Recognition of an Aeromonas DUF6950 protein by a helical minibinder

The surface that this minibinder covers on its target, a DUF6950 domain-containing protein from Aeromonas, has two neighboring parts. One is the start of a helix bearing an isoleucine and positively charged arginines. The other is a patch of loops and strands that mixes hydrophobic side chains with histidine and lysine. Nothing here has been assayed: all structures and effects on binding are computed predictions.

Target sequence: MDEGLSMIVETIEKYIHKPYVQGKDDCTLLVLDYLELYDYRKLAEGRYKTIRGAMRVLPTLSHYKTMDELLRDFCDVVEDGSIYDGDIVFHKIHAYLYWQGNLFGVHHDHFKLTRVNLPLTNDYKVYRKR

Starting binder, 91 residues: GLRERIAELFKNDPELGERFVKAFLRTLARAREVKKEHPDEIAKMTKAEAEDKAEEVMKEAGKAYGIGHKDFYQDVMDLGAFDLVFKALTQ

The two are predicted to dock like this:
Amino acid sequence: MDEGLSMIVETIEKYIHKPYVQGKDDCTLLVLDYLELYDYRKLAEGRYKTIRGAMRVLPTLSHYKTMDELLRDFCDVVEDGSIYDGDIVFHKIHAYLYWQGNLFGVHHDHFKLTRVNLPLTNDYKVYRKR
Amino acid sequence: GLRERIAELFKNDPELGERFVKAFLRTLARAREVKKEHPDEIAKMTKAEAEDKAEEVMKEAGKAYGIGHKDFYQDVMDLGAFDLVFKALTQ
């Protein structure tokens, strides 16, 4: 199995069907696991219970002020409308991983794959792991 | 006003819009109850602590009307209405 494909599959398998619990199994921790930022993941988990708390934890635990700053260190921003398996996709506060025509992340209150129509509209932001 | 903005936000799903209104009104009512029941605790809170408490009140109220917290939070923020929850809790 390709090592890059192994990471997206492993991350999906870790989270799929789990209930969303902010500070335990959430969008922030999903992205940190996928990027293999396990030190940040360990420091962050359990440190917040709210969406507002999650936004405060990053500046407390790192030199990054926002998730966008962190992502730009490990990813390229995709602006050409392309989308590949493993791309990190934001729609407002919702973070997802793209996989084979689906967005993987929290939909309602559980982690699941949900089909997405392509091309994505311009209110999505896409980051591609280097 | 706020009511017209809510109607516009949910124009394609009026049933969800009605649940949102109920959840939001319940959020405000519950925030006022928490303040009334625990005034000394609220007075001692930092801004961050009070914001977290306001969000927790939102989470429970949204759950009561079948609205997921991330969606409810996003809609309240889109409407610029989080300050109303915060004021209901702290004033």
């Amino acid at each position: 199995m390709d090592e890059g494909l192994s990471m997206i599959v492993e991350t999906i398998e870790k989270y799929i069907h789990k209930p969303y619990v902010q500070g335990k199994d959430d969008c922030t921790l999903l992205v940190l696991d996928y990027l293999e930022l396990y030190d940040y993941r360990k420091l962050a988990e359990g440190r917040y219970k709210t969406i507002r708390g999650a936004m405060r934890v990053l500046p407390t635990l790192s030199h990054y002020k926002t998730m966008d700053e962190l992502l730009r260190d490990f990813c390229d921003v995709v602006e050409d409308g392309s989308i590949y398996d493993g791309d990190i996709v934001f729609h407002k506060i919702h973070a997802y991983l793209y996989w084979q025509g689906n967005l993987f992340g929290v939909h309602h209150d559980h982690f699941k794959l949900t089909r997405v129509n392509l091309p994505l509209t311009n209110d999505y932001k896409v980051y591609r792991k280097r | 006003g706020l009511r017209e903005r809510i109607a516009e936000l949910f124009k394609n799903d009026p049933e969800l819009g009605e649940r949102f209104v109920k959840a939001f009104l319940r959020t405000l009512a519950r925030a006022r109850e928490v303040k009334k029941e625990h005034p000394d605790e609220i007075a001692k809170m930092t801004k961050a602590e009070a914001e977290d408490k306001a969000e927790e009140v939102m989470k429970e109220a949204g759950k009561a009307y079948g609205i997921g917290h991330k969606d409810f939070y996003q809609d309240v923020m889109d409407l610029g209405a989080f300050d109303l929850v915060f004021k209901a809790l702290t004033q």

In the starting model, binder helix 4 lies against the target helix. Its E51 and D52 form salt bridges with target R52 and R56, respectively, and its E55 hydrogen-bonds to the target backbone. Binder helix 5 presents H69, K70, Y73, Q74 and D78 to a surface that includes target Y20, I51 and K92 to H94, while F82 in binder helix 6 rests on target R52. Each trial modifies the current lead, initially this design, and is judged against it.

Trial 1 makes the substitutions H69S/Q74H. Taken together, they appear to disfavor binding in the model. The short serine gives up the binder histidine's contact with target I51 and only grazes target Y20. The new H74 still lies against target K92 and I93, but binder D78 loses its salt bridge to that lysine. Either loss could matter, and the starting design stays.

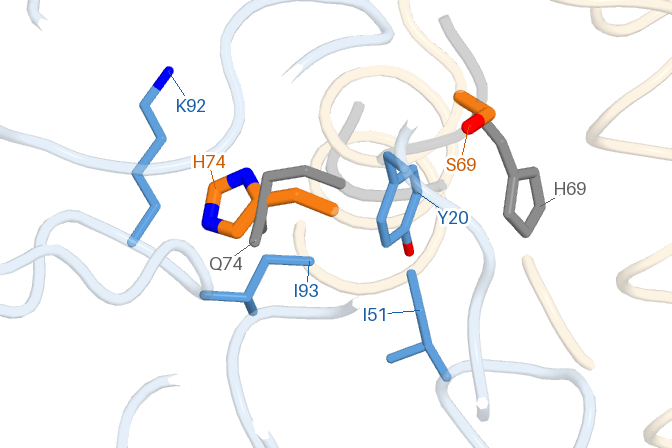
H69S/Q74H near target Y20, I51, K92 and I93, with old side chains in gray, new ones in orange and target residues in blue. These views use one predicted model apiece and draw its polar contacts as dashes; the discussion ignores those that don't recur across predictions.

Trial 2 tests F82W, and the bottom line is improved predicted binding. Both rings rest on target R52, but the larger indole plausibly offers the arginine a better face for stacking and cation–π attraction. Elsewhere, binder K70 gains contact with target I51, and binder Q74 gains a hydrogen bond to the backbone of target I93. This variant becomes the current lead.

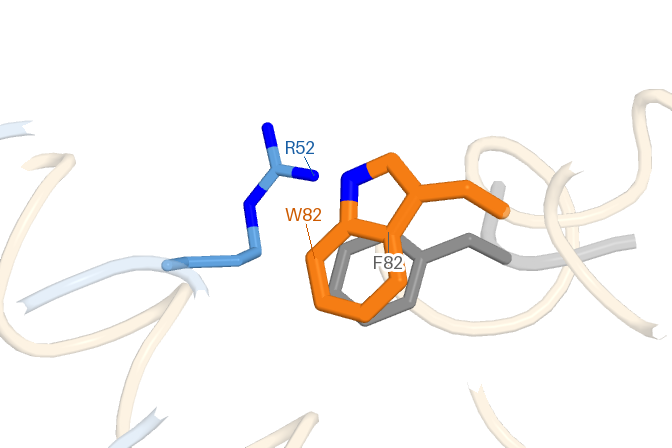
F82W beside target R52.

The E55F/H69W variant of trial 3 is one to drop, predicted to bind the target far worse. In the current lead, binder E55 accepts hydrogen bonds from the backbone of target I51 and R52, as carboxylates often do at the start of a helix. Phenylalanine cannot do this, and tryptophan at binder position 69 may crowd target I51. The variant has no reliable modelled placement, so both explanations are inferences.

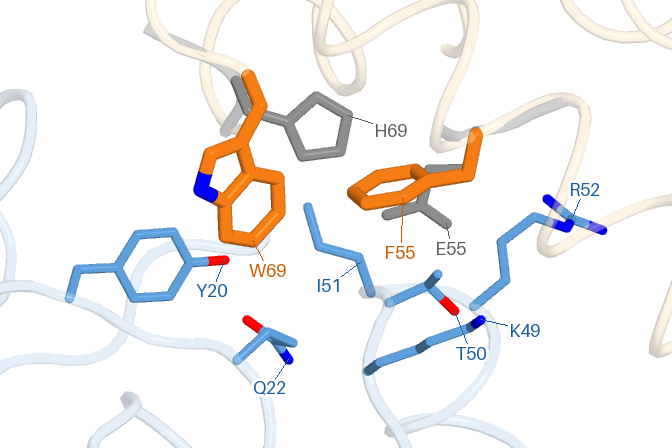
E55F/H69W laid onto the earlier design's pose, near target Y20, T50, I51 and R52.

In trial 4, D52T seems to diminish predicted affinity sharply. Binder D52 hydrogen-bonds to target T50 and pairs with target R56. Threonine has a hydroxyl but no charge, and its branched side chain is less suited to a helix. This substitution alone leaves the binding geometry uncertain, suggesting that the aspartate is an anchor.

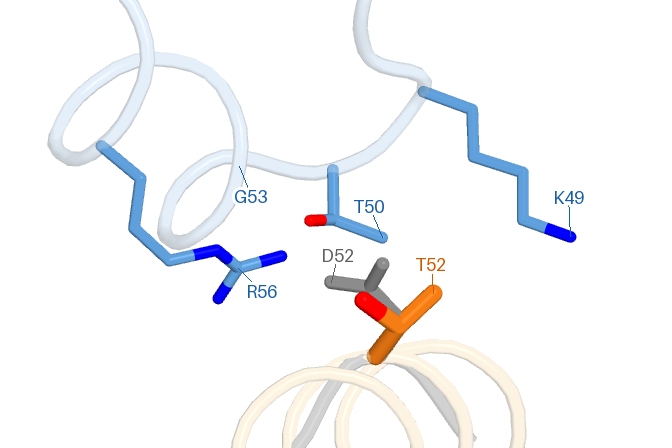
D52T overlaid on the earlier design's pose, with target K49, T50, G53 and R56.

Trial 5 introduces A48Q/K70W. As a pair, these appear to disfavor modelled binding strongly. Glutamine touches target R56 as alanine does. Tryptophan keeps the lysine's contacts with target Y20, I51, H94 and V106, and adds target C27 and a backbone hydrogen bond with target D109. Around it, binder H69 leaves target I51, binder D71 switches from target H94 to H108, and binder Q74 bonds to target H94. The bulky ring may strain the fit, but the contacts do not readily explain so large a penalty.

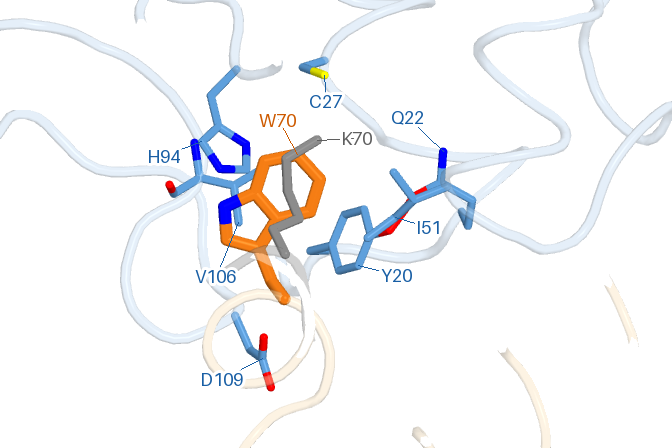
K70W among target Y20, C27, I51, H94, V106 and D109.

For trial 6, the bottom line on E51R/E55Y is much poorer predicted binding. In the current lead, binder E51 forms salt bridges with target R52 and R56, so an arginine here would face like charges. Tyrosine meanwhile removes the carboxylate that holds the target backbone. No dependable complex emerges, and the two effects cannot be separated.

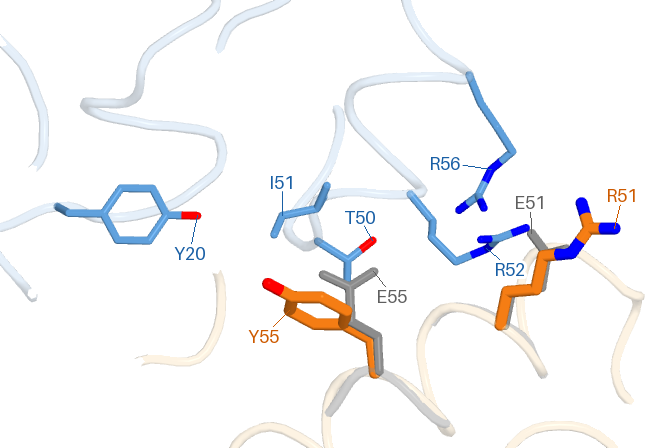
E51R/E55Y laid onto the earlier design's pose, near target T50, I51, R52 and R56.

The D52H variant of trial 7 is discarded, as it is expected to bind far worse. Histidine can form hydrogen bonds, but it is bulkier than aspartate and mostly neutral, and the model cannot settle on a placement. With threonine also faring badly, the site beside target T50 and R56 seems to call for a compact, negatively charged group.

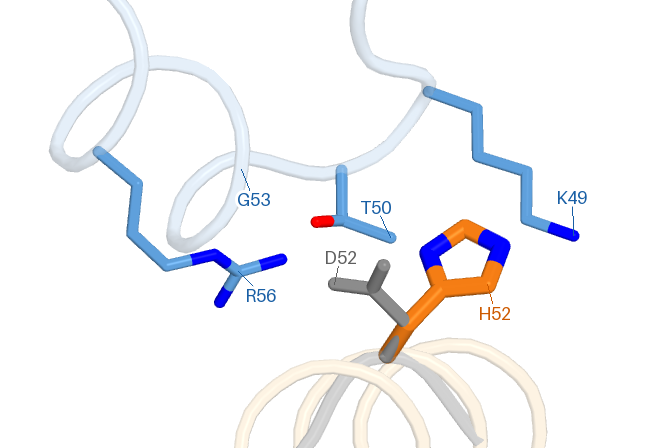
D52H overlaid on the earlier design's pose, with target K49, T50, G53 and R56.

In trial 8, E55L/Y73I seems to diminish computed affinity greatly. Binder Y73 spans both parts of the site, lying against target I51, R52 and I93 and hydrogen-bonding to the arginine. Isoleucine lacks its reach and its hydroxyl, while leucine cannot accept the backbone hydrogen bonds made by binder E55. The complex is unresolved, so hydrophobic bulk apparently falls short in at least one of these roles.

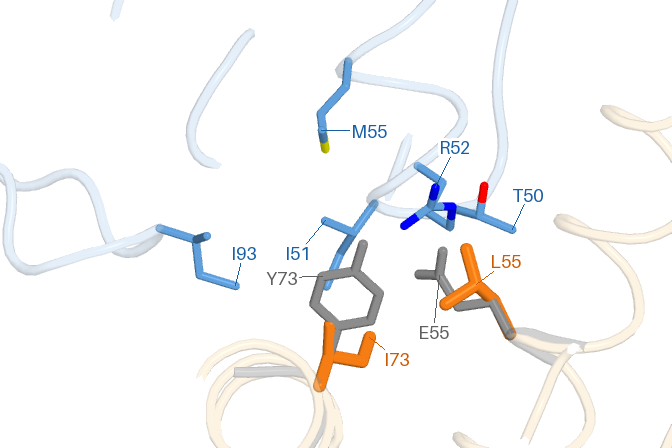
E55L/Y73I laid onto the earlier design's pose, near target T50, I51, R52, M55 and I93.

Trial 9 combines E56Q/Q74D, which together appear binding-neutral in the model. Binder position 56 loses its salt bridge to target K49. The new aspartate leaves target K92 and I93 to hydrogen-bond with target H94, while binder D71 moves from that histidine to target H108. Binder K70 trades contact with target I51 for a hydrogen bond to target Y96. Gains and losses may cancel, and the current lead is retained.

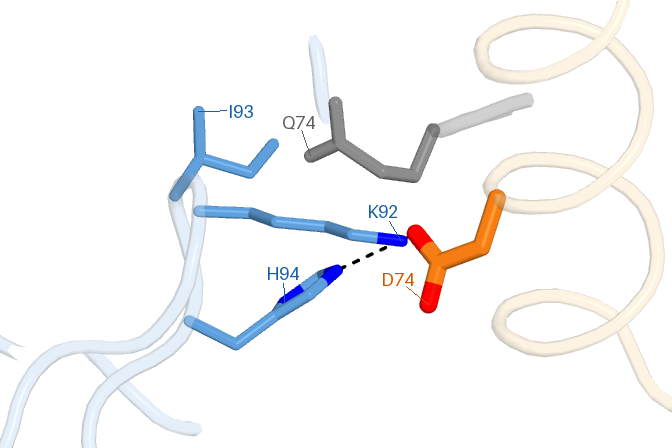
Q74D beside target K92, I93 and H94.

Trial 10 makes W82Y, and the verdict is poorer predicted binding. Tyrosine still rests on target R52, so the contacts alone do not explain the difference. Since tryptophan outperforms both phenylalanine and tyrosine here, the breadth of the aromatic face probably counts.

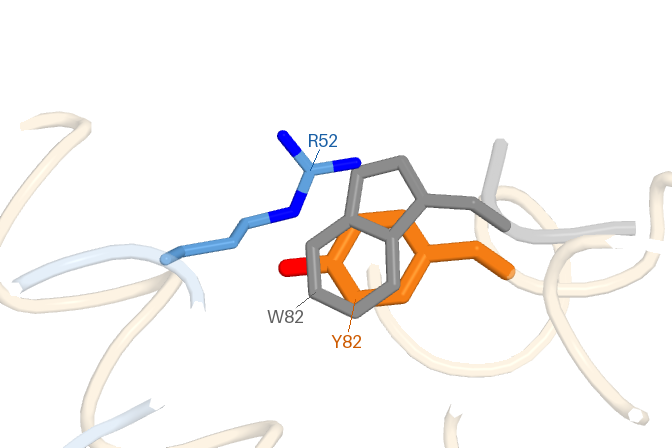
W82Y beside target R52.

The E55Y/K70M variant of trial 11 is set aside, with far weaker binding predicted. Methionine could in principle suit the lysine's largely nonpolar surroundings, including target Y20, I51 and V106, but there is no trustworthy complex to inspect. Suspicion falls on the loss of binder E55, whose replacement also accompanies steep declines in trials 3, 6 and 8.

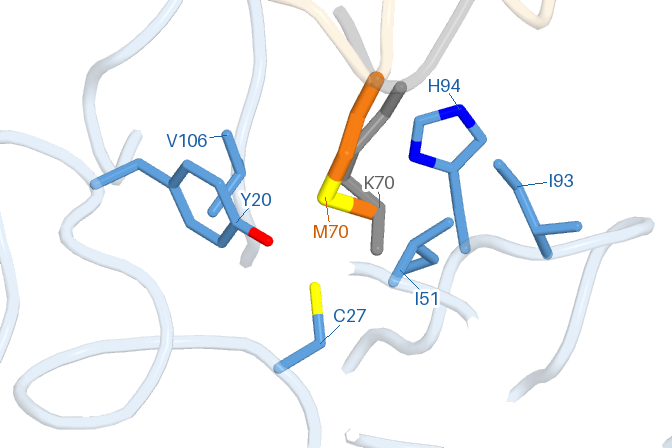
K70M among target Y20, C27, I51, I93, H94 and V106.

In trial 12, E56Q alone seems to diminish predicted affinity. The neutral amide loses the salt bridge to target K49 and merely brushes target T50. Binder K70 also loses contact with target I51, and binder D71 its hydrogen bond to target H94. The charge therefore looks useful, and Q74D probably compensates for its removal in trial 9.

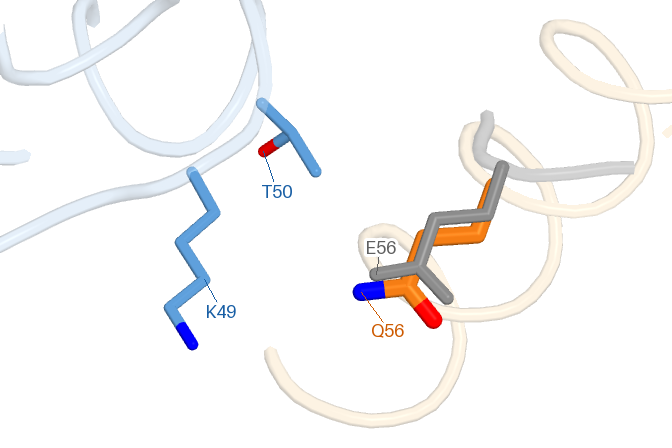
E56Q beside target K49 and T50.

Trial 13 brings E51N/D71P. Taken together, these appear to disfavor binding heavily in the prediction. Asparagine cannot keep the salt bridges to target R52 and R56. Proline removes the side chain that bonds to target H94 and may distort binder helix 5. With no credible arrangement of the partners, neither substitution can be singled out.

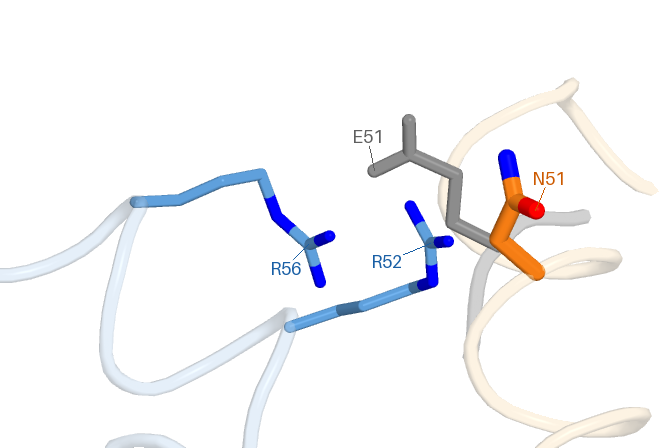
E51N beside target R52 and R56.

For trial 14, the bottom line on D78W/W82S is much poorer computed binding. The first substitution removes the acid paired with target K92, and the second removes the ring covering target R52. The binder's position becomes uncertain. A tryptophan one helical turn earlier in the sequence apparently cannot make up for these losses.

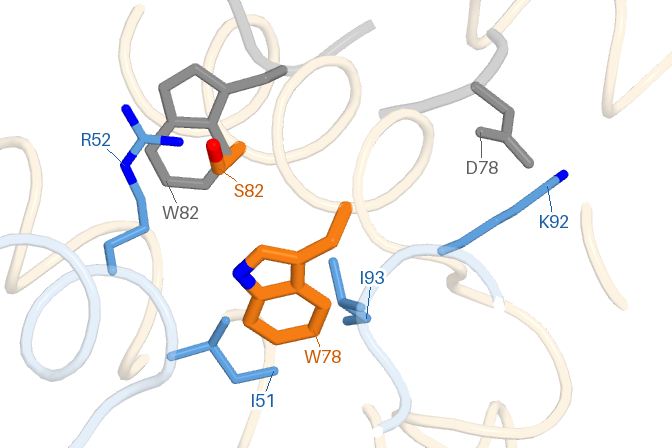
D78W/W82S laid onto the earlier design's pose, near target I51, R52, K92 and I93.

The Y73D/Q74W variant of trial 15 is dropped, predicted to bind much less well. Aspartate might attract target R52, but it cannot reproduce the tyrosine's packing against target I51 and I93. Tryptophan adds bulk where binder Q74 bonds to the backbone of target I93. These remain possibilities, since the model finds no convincing fit.

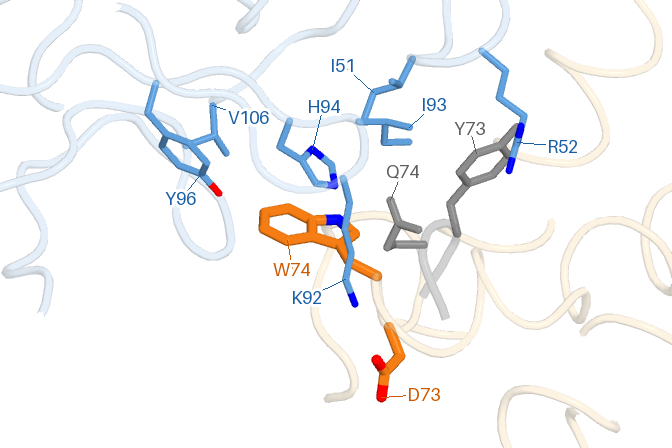
Y73D/Q74W near target I51, R52, K92, I93 and H94.

In trial 16, H69M/K70M seems to enhance predicted affinity. Binder M69 keeps the contact with target I51. Binder M70 retains target Y20, H94 and V106 and exchanges I51 for C27 and I93, while binder E55 gains packing against target R52. Methionine is flexible like lysine but uncharged, so it probably enters this pocket at a lower cost in shed water. The pair joins F82W in the current lead, and its success points further to E55Y as the problem in trial 11.

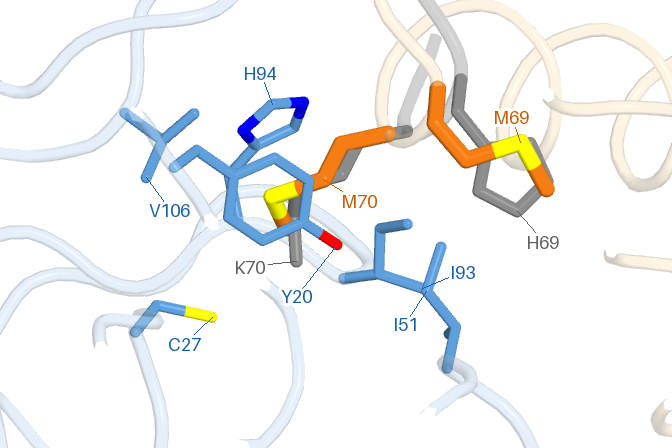
H69M/K70M among target Y20, C27, I51, I93, H94 and V106.

Trial 17 tests M69L. Taken on its own, it appears to disfavor modelled binding. Leucine still touches target I51, but binder E55 loses its new packing against target R52. Both side chains are hydrophobic, so shape is the likelier cause: branched leucine may fit this spot less comfortably than methionine.

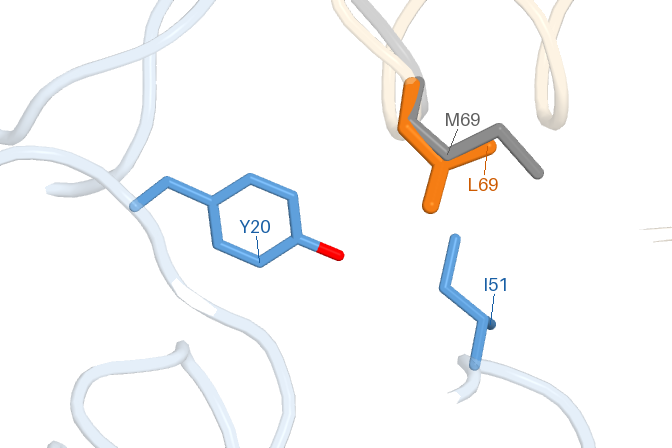
M69L beside target Y20 and I51.

Trial 18 makes A48R/Q74K, and the result is far poorer predicted binding. The new arginine places a positive charge close to target R56. The lysine lies against target K92 and loses the glutamine's contact with target I93, and binder E55 no longer packs against target R52. Repulsion from an already basic surface is a reasonable reading, though each substitution's share is unknown.

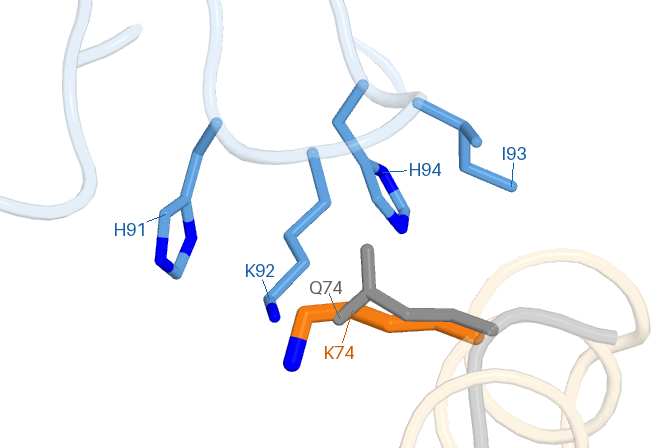
Q74K beside target H91, K92, I93 and H94.

The G68A/M69H variant of trial 19 is a keeper, predicted to bind the target better. In the loop before binder helix 5, alanine's methyl group settles against target H108, which glycine hardly reaches. Binder D71 shifts its hydrogen bond from target H94 to H108 and packs there too. The restored binder H69 still touches target I51, although binder E55 loses its packing against target R52. Closer engagement of target H108 may explain the gain, but neither substitution is tested alone. The variant becomes the current lead.

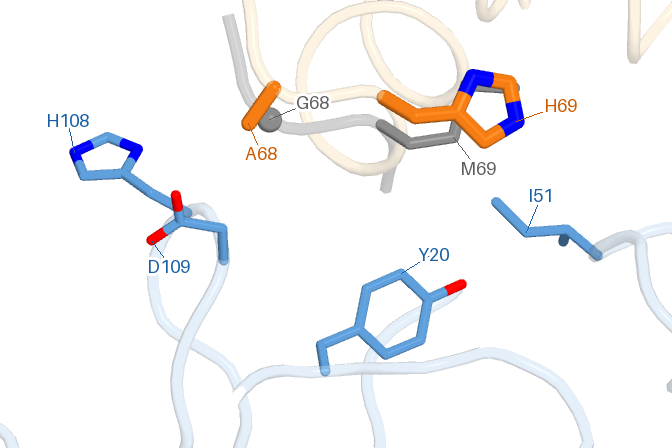
G68A/M69H near target Y20, I51, H108 and D109.

This last design is the best overall. It differs from the start by G68A/K70M/F82W, has a confidently modelled interface and is predicted to bind far better.

Final binder sequence: GLRERIAELFKNDPELGERFVKAFLRTLARAREVKKEHPDEIAKMTKAEAEDKAEEVMKEAGKAYGIAHMDFYQDVMDLGAWDLVFKALTQ

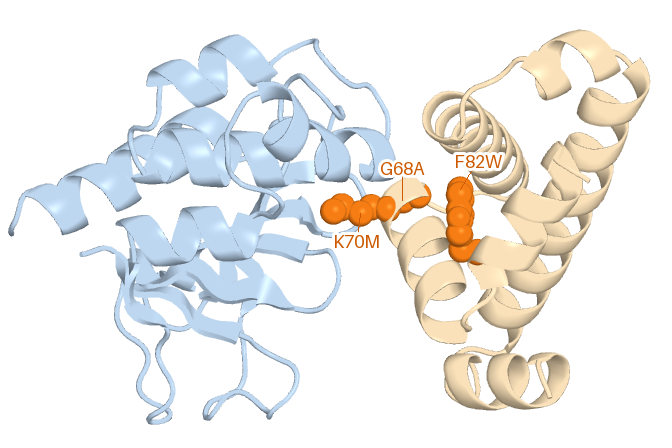
The whole final complex, with the target in pale blue, the binder in pale orange and the side chains that differ from the start as orange spheres.

The predictions favor a binder that meets this target's positive charges with acids: E51 facing target R52 and R56, D52 facing target T50 and R56, E56 facing target K49, and D78 facing target K92. Single substitutions support binder D52 most strongly and E56 more moderately, whereas the evidence for E51 and D78 comes from pairs. Binder E55, which holds the backbone at the start of the target helix, also looks central. Every variant lacking it fares far worse, although each carries a second substitution.

Alongside these acids, the models favor a broad tryptophan at binder position 82 over target R52, a tyrosine at 73 spanning target I51, R52 and I93, and a flexible, uncharged methionine at 70 against target Y20, I93, H94 and V106. Binder A68 and D71 engage target H108. Histidine or methionine serves at binder position 69, and glutamine or possibly aspartate at 74. The changes to avoid, on these predictions, are adding positive charge near the target's arginines and lysines, replacing the acids of binder helix 4 with neutral or bulky groups, and shrinking the aromatic side chains. Extra contacts from a larger residue do not by themselves promise better predicted binding.